Changes at the binding surface of a nanobody against a DUF4296 domain-containing protein

The target is a DUF4296 domain-containing protein from Ignavibacteria, and the binder is a nanobody (VHH) of 118 residues. Every structure and every ranking described here comes from computation: the outcomes reflect how good an interface is predicted to be, and no experiment stands behind them. Residues are numbered sequentially along each chain, so the nanobody numbers do not follow a standard antibody scheme.

Target sequence: MKPVKKDSKIILCSLILLFFSLSCNKNKLSEDVAVKVYVEKIVVEEKYATQPDSIVFYKSKIFSKYNTSEEALKLFMYDLGFKSEFWNNFFKKADEYLIQLKKDRVID

Starting nanobody sequence: QVKLEESGGGLVQAGGSLRLSCAASGRTFSIYDMGWFRQTPGKERELVAAIDWGDGETHYADSVKGRFTISRDNAKSTVYLQMNSLKPEDTAVYYCAALDLEFIRIYWGPGTQVTVSS

In silico complex, binder last:
């Protein structure tokens, strides 16, 4: 089961690096934007857990709002990984942002 | 949907050892990374050790290198943290985490307390 995932991961990683190294650094998410996109994505997925069409719709609005894509977020999370010293800062910022969204009554 | 459950925490004297386990269940085939994090009251949650799902490459925080070993059993979707030469500074709640890249989501266990007495 898991060896298939490893092979897929290696192949995906090679293809992503090849294509995105040609695209340039302008498509790379900043940490601050990635935090907001990730948190808002999770909020939408939780809020509309039984309404898949709503999840698709509101996630597309998030990506448009931040001028980014699901693929850019995936690449950010892949590059970050658990090995990065930036994981602690990422989670700290994510928690702070979630608290702010609740405080501003954007979410419950 | 992935559920993580830690076990193996407890109270141990300084210099002692503990082995933590984290079993992943549910839809585990898209897990990319797994790791152990820890948090003490009033401090930020910090990475302790991580293991790549595919090739088994490991990474450790400097504060635990040479004392802690992360390993995994792919068939059981389980990761382990062997903690040797424990110090009072290792006292924390230890959390297992998994990164799922298909759905771009991080799953966390409820945590297990490790207390190292001097």
């Amino acid at each position: 089961m898991k060896p298939v995932k490893k092979d897929s991961k290696i192949i995906l990683c090679s293809l992503i690096l090849l294509f995105f190294s040609l695209s340039c650094n302008k498509n790379k998410l900043s940490e601050d934007v990635a935090v907001k996109v990730y948190v808002e994505k999770i909020v939408v997925e939780e809020k509309y857990a039984t309404q898949p069409d709503s999840i698709v719709f509101y996630k597309s609005k998030i990506f448009s709002k931040y001028n980014t894509s699901e693929e850019a977020l995936k690449l950010f999370m892949y590059d970050l990984g658990f090995k990065s010293e930036f994981w602690n800062n990422f989670f700290k910022k994510a928690d702070e942002y979630l608290i702010q969204l609740k405080k501003d009554r954007v979410i419950d | 949907q992935v559920k993580l459950e830690e076990s193996g925490g407890g109270l141990v004297q300084a210099g002692g050892s503990l082995r933590l386990s984290c079993a992943a269940s549910g839809r585990t085939f898209s897990i990319y990374d797994m790791g152990w994090f820890r948090q003490t009251p009033g401090k930020e949650r910090e990475l302790v050790a991580a293991i790549d799902w595919g090739d088994g490459e490991t990474h450790y925080a400097d504060s635990v290198k040479g004392r802690f070993t992360i390993s995994r059993d792919n068939a059981k979707s389980t990761v382990y943290l062997q903690m040797n030469s424990l110090k009072p500074e290792d006292t924390a709640v230890y959390y297992c985490a998994a990164l799922d890249l298909e759905f771009i989501r991080i799953y966390w266990g409820p945590g297990t307390q490790v207390t190292v007495s001097s």

In the starting model, the nanobody sits against a largely helical surface of the target, with target F82 in a loop near the middle of the contact. CDR3 provides much of the interface. Its L101 packs on target M77 and Y78, and I104 lies against target E70, L73, K74 and M77. R105 forms salt bridges with target E45 and E46, while I106 packs among target Y38, M77, F82, W87 and F91. The backbones of F103 and I104 hydrogen-bond to target K41, and that of I106 to target Y38. From CDR1, Y32 packs on target Y78, and the side chain of D33 hydrogen-bonds to the backbone of target F82. In CDR2, E57 forms a salt bridge with target K83 and H59 hydrogen-bonds to that residue's backbone. Framework residues F37, L47 and W108 add hydrophobic contacts, and E44 pairs with target K92. This design is the first baseline. Each trial changes the current baseline, which is replaced only when a variant ranks higher.

Trial 1 makes the change I104L in CDR3. In the baseline, I104 packs on target E70, L73, K74 and M77, and its backbone hydrogen-bonds to target K41. The variant comes out behind in the prediction, so the baseline stays. L104 keeps the backbone bond and the packing on L73, K74 and M77, gains contact with K41 and loses E70. Leucine is as hydrophobic as isoleucine and similar in size, so the difference probably lies in its shape, though the contacts alone do not settle the matter.

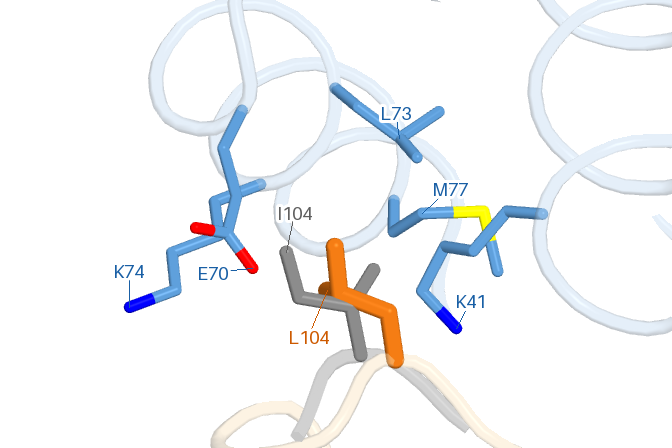
Close-up of I104L, with the old side chain in gray, the new one in orange and target residues K41, E70, L73, K74 and M77 in blue. In every panel, a dashed line is a polar contact in that particular model; the discussion ignores those that don't recur across predictions.

Trial 2 combines Y32D in CDR1, W53L and D55N in CDR2, and L99A in CDR3. Before the changes, Y32 packs on target Y78, W53 on target K2 and L99 on target F82, while D55 has no lasting contact. The combination ranks lower, and the baseline is kept. None of the four new residues holds a steady contact with the target, and neighbors F37 and A97 also lose their packing on F82. A likely reason is the loss of aromatic and hydrophobic surface, but the trial cannot say which change matters most.

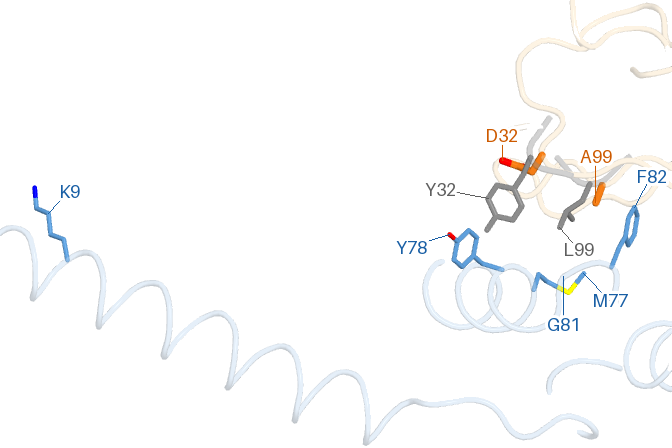
Close-up of L99A and Y32D, with target residues K9, M77, Y78, G81 and F82.

Trial 3 changes one CDR3 residue, R105D. R105 packs on target I42 and forms salt bridges with target E45 and E46. The change is expected to hurt badly: the variant ranks far below the baseline, which does not move. The model no longer gives a trustworthy placement for D105, so no new contacts can be read. The charges offer a simple inference, since an acidic side chain facing two glutamates would meet repulsion where arginine finds attraction.

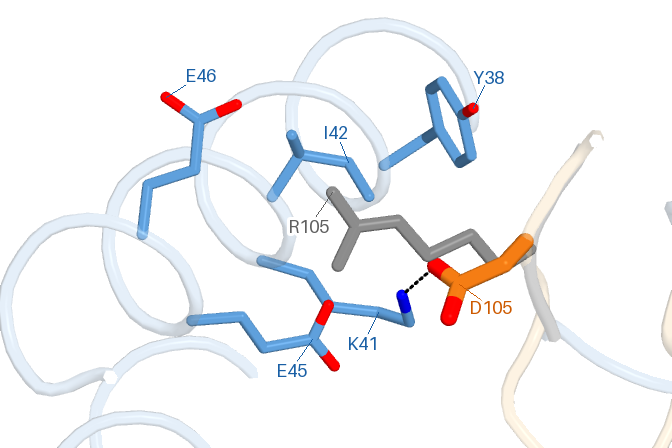
Close-up of R105D, with target residues Y38, K41, I42, E45 and E46.

Trial 4 makes the change D55W in CDR2, at a position with no steady contact in the baseline. The prediction hardly shifts: the variant ranks level with the baseline and is not carried forward. W55 only grazes target K2, and I106 loses its packing on target M77. A large aromatic side chain probably gains little here because it finds so little of the target to cover.

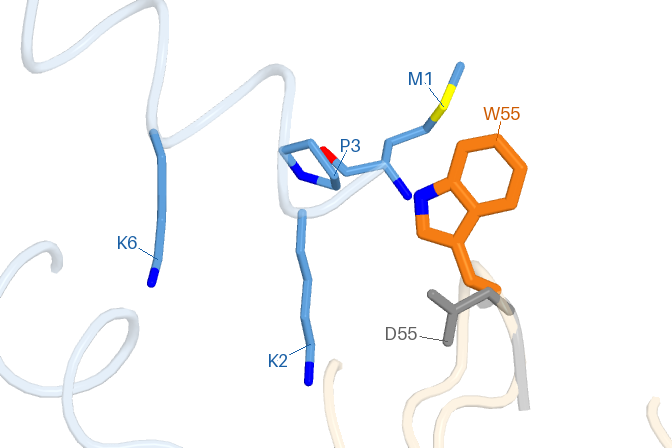
Close-up of D55W, with target residues M1, K2, P3 and K6.

Trial 5 brings together Y32D in CDR1, D52V and G54N in CDR2, and L99A in CDR3. In the baseline, Y32 packs on target Y78 and L99 on target F82, whereas D52 and G54 make no steady contact. This set comes out behind, and the baseline remains. D32 loses the contact with Y78, V52 and N54 gain none, and A99 still reaches F82. Replacing an aromatic ring with a charged side chain beside Y78 is a plausible cause, though the four changes are not separated.

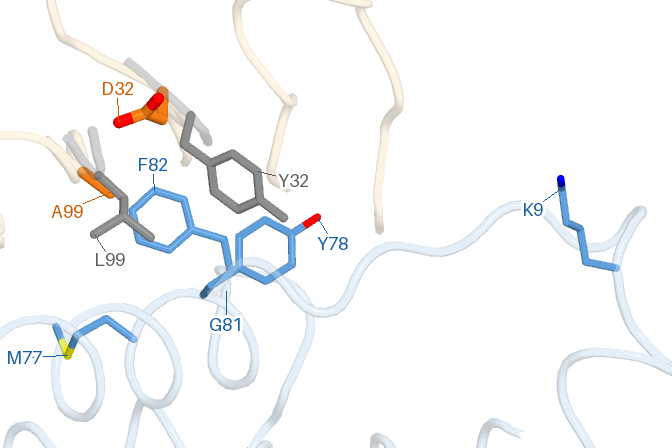
Close-up of L99A and Y32D, with target residues K9, M77, Y78, G81 and F82.

Trial 6 makes the change F29Y in CDR1. F29 sits at the edge of the interface and has only a marginal contact with target K2. The variant ranks higher than the baseline and replaces it, so Y29 is carried forward. Y29 has no steady contact with the target, not even the slight one that F29 had. The contacts therefore do not explain the gain.

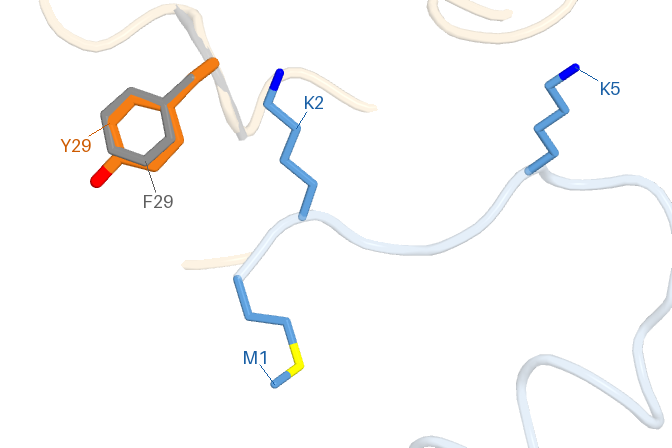
Close-up of F29Y, with target residues M1, K2 and K5.

Trial 7 makes the change I106V in CDR3. In the new baseline, I106 packs on target Y38, W87 and F91, and its backbone hydrogen-bonds to Y38. The variant comes out ahead in the prediction and becomes the baseline, now carrying Y29 and V106. V106 keeps the backbone bond and packs on target F82 and F91. Valine is smaller but still hydrophobic, which may suit this aromatic surroundings, although the list of contacts is no longer than before.

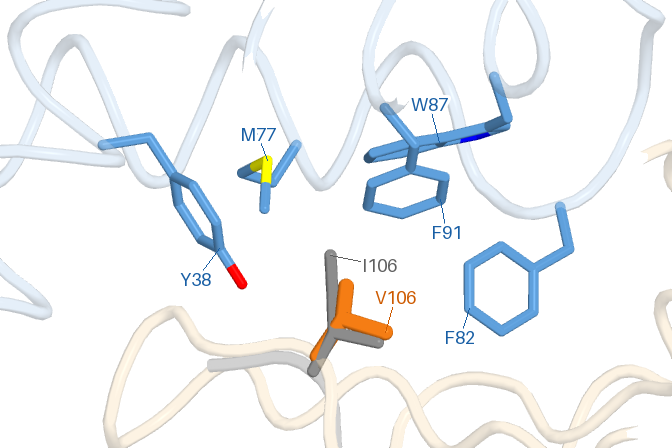
Close-up of I106V, with target residues Y38, M77, F82, W87 and F91.

Trial 8 makes the change D33L in CDR1. D33 packs on target F82, and its side chain hydrogen-bonds to the backbone of that residue. The variant ranks lower, leaving the baseline as it was. L33 packs on target G81 and F82 but cannot form the side-chain hydrogen bond, and F37, L47 and A50 all lose their packing on F82. The bulk of leucine probably disturbs these neighbors, costing more than its own contacts return.

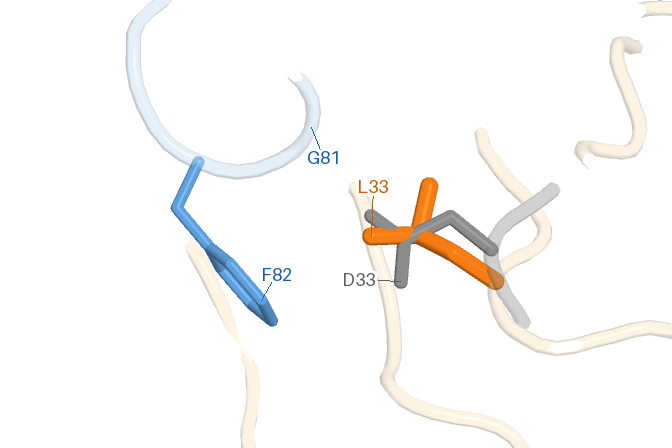
Close-up of D33L, with target residues G81 and F82.

Trial 9 combines G35V in CDR1, H59F in CDR2, and L101W and I104H in CDR3. G35 merely brushes target F82. H59 packs on target K83 and hydrogen-bonds to its backbone, L101 packs on target M77 and Y78, and I104 packs on target K41, E70, L73 and K74. The set is expected to hurt severely, and the baseline is retained. None of the four new side chains has a dependable modelled position, so the contacts offer no explanation. One possibility is that the larger side chains do not fit the space available, but no single change can be blamed.

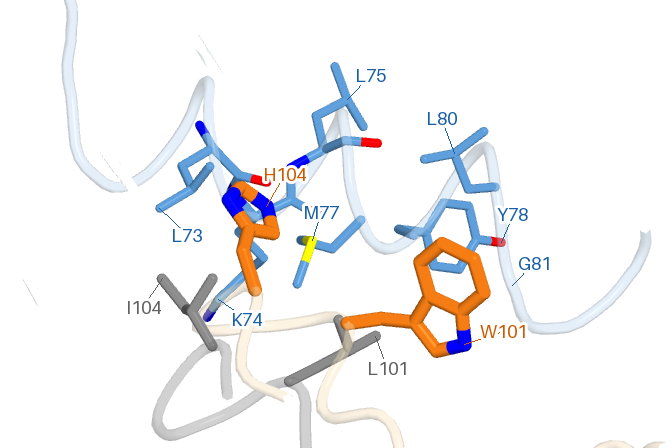
Close-up of I104H and L101W, the variant laid onto the earlier design's pose, with target residues L73, K74, L75, M77, Y78, L80 and G81.

Trial 10 combines H59D in CDR2 with L99W, L101I and F103K in CDR3. H59 contacts target K83 through packing and a hydrogen bond to its backbone, L99 packs on target M77 and F82, L101 packs on target M77 and Y78, and F103 offers a backbone hydrogen bond to target K41. The variant falls far behind, and the baseline holds. W99 gains packing on target W87, and K103 keeps the backbone bond. However, D59 loses its contacts, I101 scarcely meets target K74, and Y32 no longer packs on Y78. The lost packing around M77 and Y78 probably outweighs what W99 adds, though the four effects remain mixed.

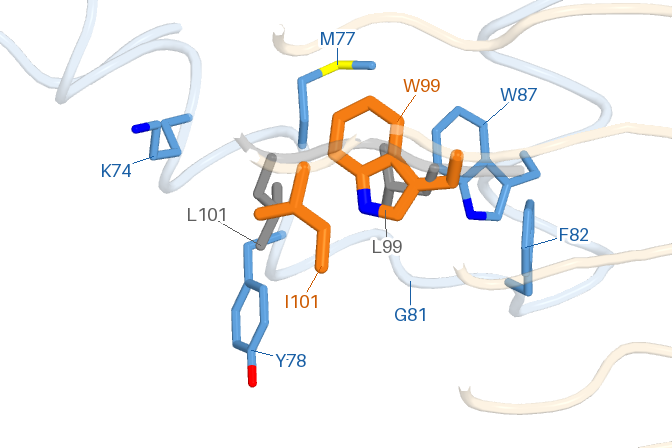
Close-up of L99W and L101I, with target residues K74, M77, Y78, G81, F82 and W87.

Trial 11 makes the change I104T in CDR3. I104 packs on target K41, E70, L73 and K74, with its backbone bonded to K41. On its own, this change ranks lower, and I104 stays in the baseline. T104 keeps the backbone bond but packs only on L73 and K74. Threonine is smaller and less hydrophobic than isoleucine, so the reduced packing is a reasonable explanation.

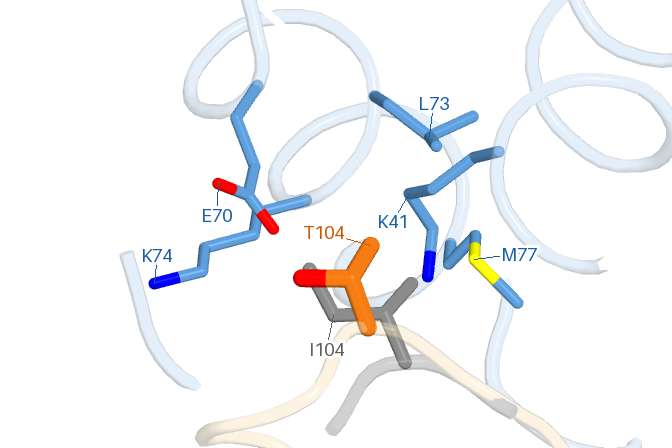
Close-up of I104T, with target residues K41, E70, L73, K74 and M77.

Trial 12 combines D33T and G35F in CDR1, D52S in CDR2, and I104T in CDR3. D33 packs on target F82 and hydrogen-bonds to its backbone, G35 lightly touches F82, D52 has no steady contact, and I104 packs on target K41, E70, L73 and K74. Together the four changes rank higher, and all of them enter the baseline. T33 still packs on F82, F35 packs on target W87, and S52 makes slight contact with F82. T104 retains its backbone bond to K41 and now hydrogen-bonds through its side chain to K41 and E70. Elsewhere, R45 gains a salt bridge with target D95, and E57 and H59 pack on F82, while F37 and L47 lose contacts there. The new aromatic and polar contacts may together offset the losses, but the gain belongs to the set and not to any one member.

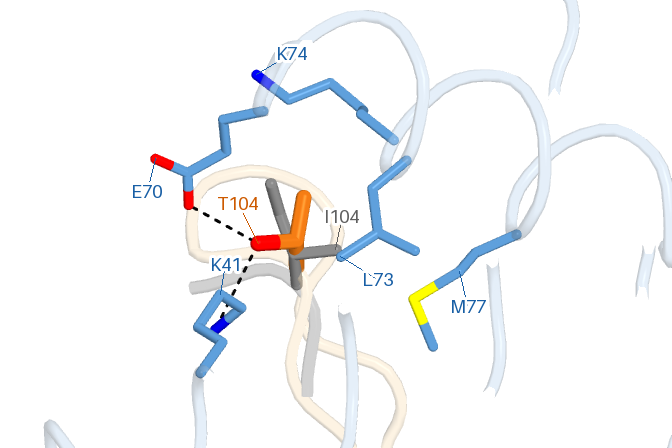
Close-up of I104T, with target residues K41, E70, L73, K74 and M77.

Trial 13 makes the change L101A in CDR3. L101 packs on target K74, M77 and Y78. The prediction drops sharply, and the baseline keeps L101. A101 touches only Y78, and T104 loses its hydrogen bond to E70. Because this is a single change, it ties the large loss to position 101, most likely through the hydrophobic surface that alanine lacks.

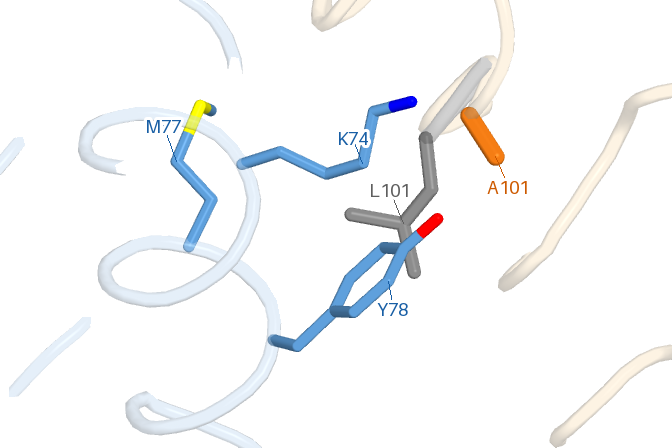
Close-up of L101A, with target residues K74, M77 and Y78.

Trial 14 makes the change E57D in CDR2. In this baseline, E57 packs on target F82. The variant ranks about equal to the baseline, which is left unchanged. D57 packs on F82 as well. The two side chains carry the same charge and differ only slightly in length, which fits the flat result.

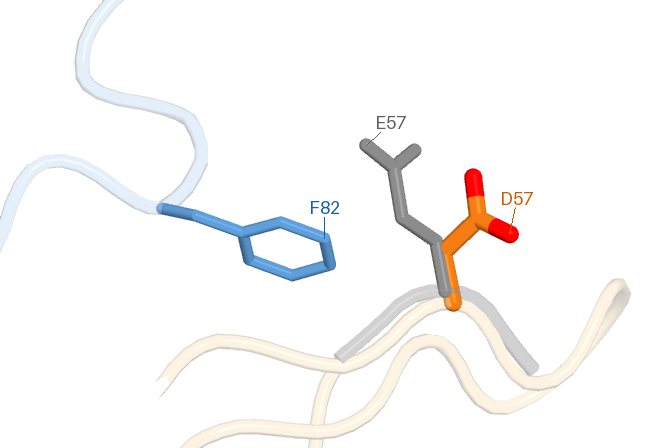
Close-up of E57D, with target residue F82.

Trial 15 combines Y32F in CDR1, S52N in CDR2, and E102W and R105Y in CDR3. Y32 packs on target Y78, S52 and E102 make only slight contacts with target F82 and K74, and R105 packs on target I42 while forming salt bridges with E45 and E46. The set ranks far lower, so none of it is adopted. The new side chains cannot be placed with confidence. Tyrosine lacks the positive charge that arginine brings to the two glutamates, which may account for part of the loss, but the other three changes could contribute too.

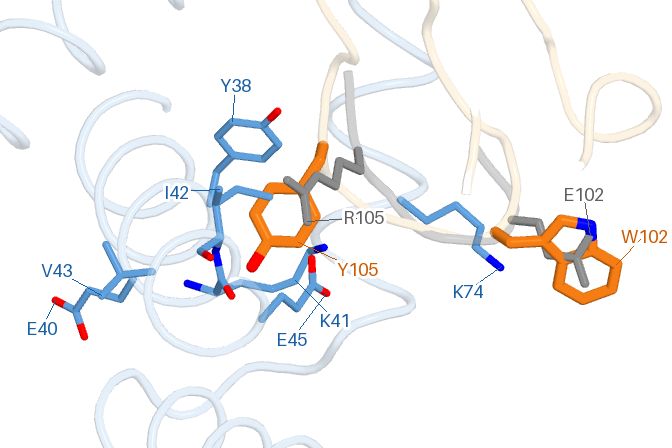
Close-up of R105Y and E102W, the variant laid onto the earlier design's pose, with target residues Y38, E40, K41, I42, V43, E45 and K74.

Trial 16 combines S52T and E57F in CDR2 with L99A and V106L in CDR3. S52 grazes target F82, E57 packs on F82, L99 packs on target M77 and W87, and V106 packs on target F91 with a backbone bond to Y38. The variant is expected to be much worse, and the baseline stands. Again, the positions of the new residues are too uncertain to interpret. Trimming L99 and enlarging V106 may both upset the hydrophobic packing, but the trial does not separate them.

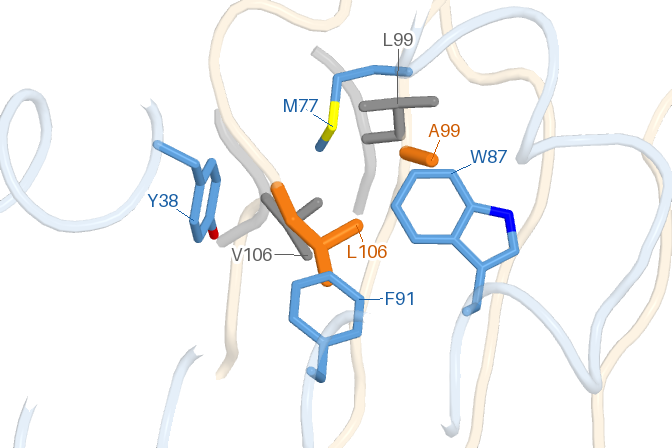
Close-up of V106L and L99A, with target residues Y38, M77, W87 and F91.

The overall best design is the baseline set in trial 12. It carries F29Y, D33T, G35F, D52S, I104T and I106V, ranks far above the starting design, and has a confidently predicted interface.

Final nanobody sequence: QVKLEESGGGLVQAGGSLRLSCAASGRTYSIYTMFWFRQTPGKERELVAAISWGDGETHYADSVKGRFTISRDNAKSTVYLQMNSLKPEDTAVYYCAALDLEFTRVYWGPGTQVTVSS

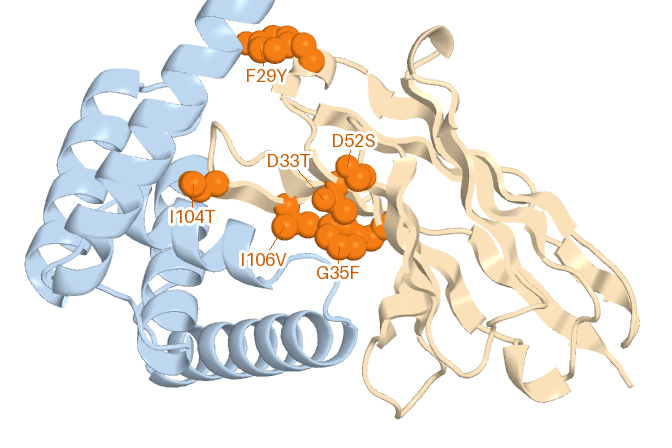
The whole final complex, with the target in pale blue, the binder in pale orange and the side chains that differ from the start shown as orange spheres.

For this target, the predictions favor a binder whose CDR3 combines hydrophobic packing with a positive charge. Position 101 needs a leucine-sized hydrophobic side chain against target K74, M77 and Y78: alanine alone costs a great deal, and the sets containing tryptophan or isoleucine also fall far behind. Position 105 favors arginine, which faces target E45 and E46. Aspartate there is strongly disfavored by itself, and tyrosine appears only in a losing set. At position 106, valine ranks above isoleucine, while leucine is tested only in a losing combination.

Position 104 depends on its surroundings. Leucine and threonine each rank below isoleucine when changed alone, yet threonine belongs to the successful set with T33, F35 and S52. In that setting it adds polar contacts to target K41 and E70. Position 33 disfavors bulky leucine, whereas small, polar threonine is accepted within the same set. Phenylalanine at 35 reaches target W87, but its separate value is unknown. Y32 and L99 are best kept as aromatic and hydrophobic contacts, with some doubt, because every change to them is tested alongside others.

Positions 55 and 57 tolerate the single changes tried and offer little visible gain, while tyrosine at 29 helps for reasons the contacts do not show. The clearest things to avoid are an acid at 105, a trimmed side chain at 101 and a bulky hydrophobic one at 33.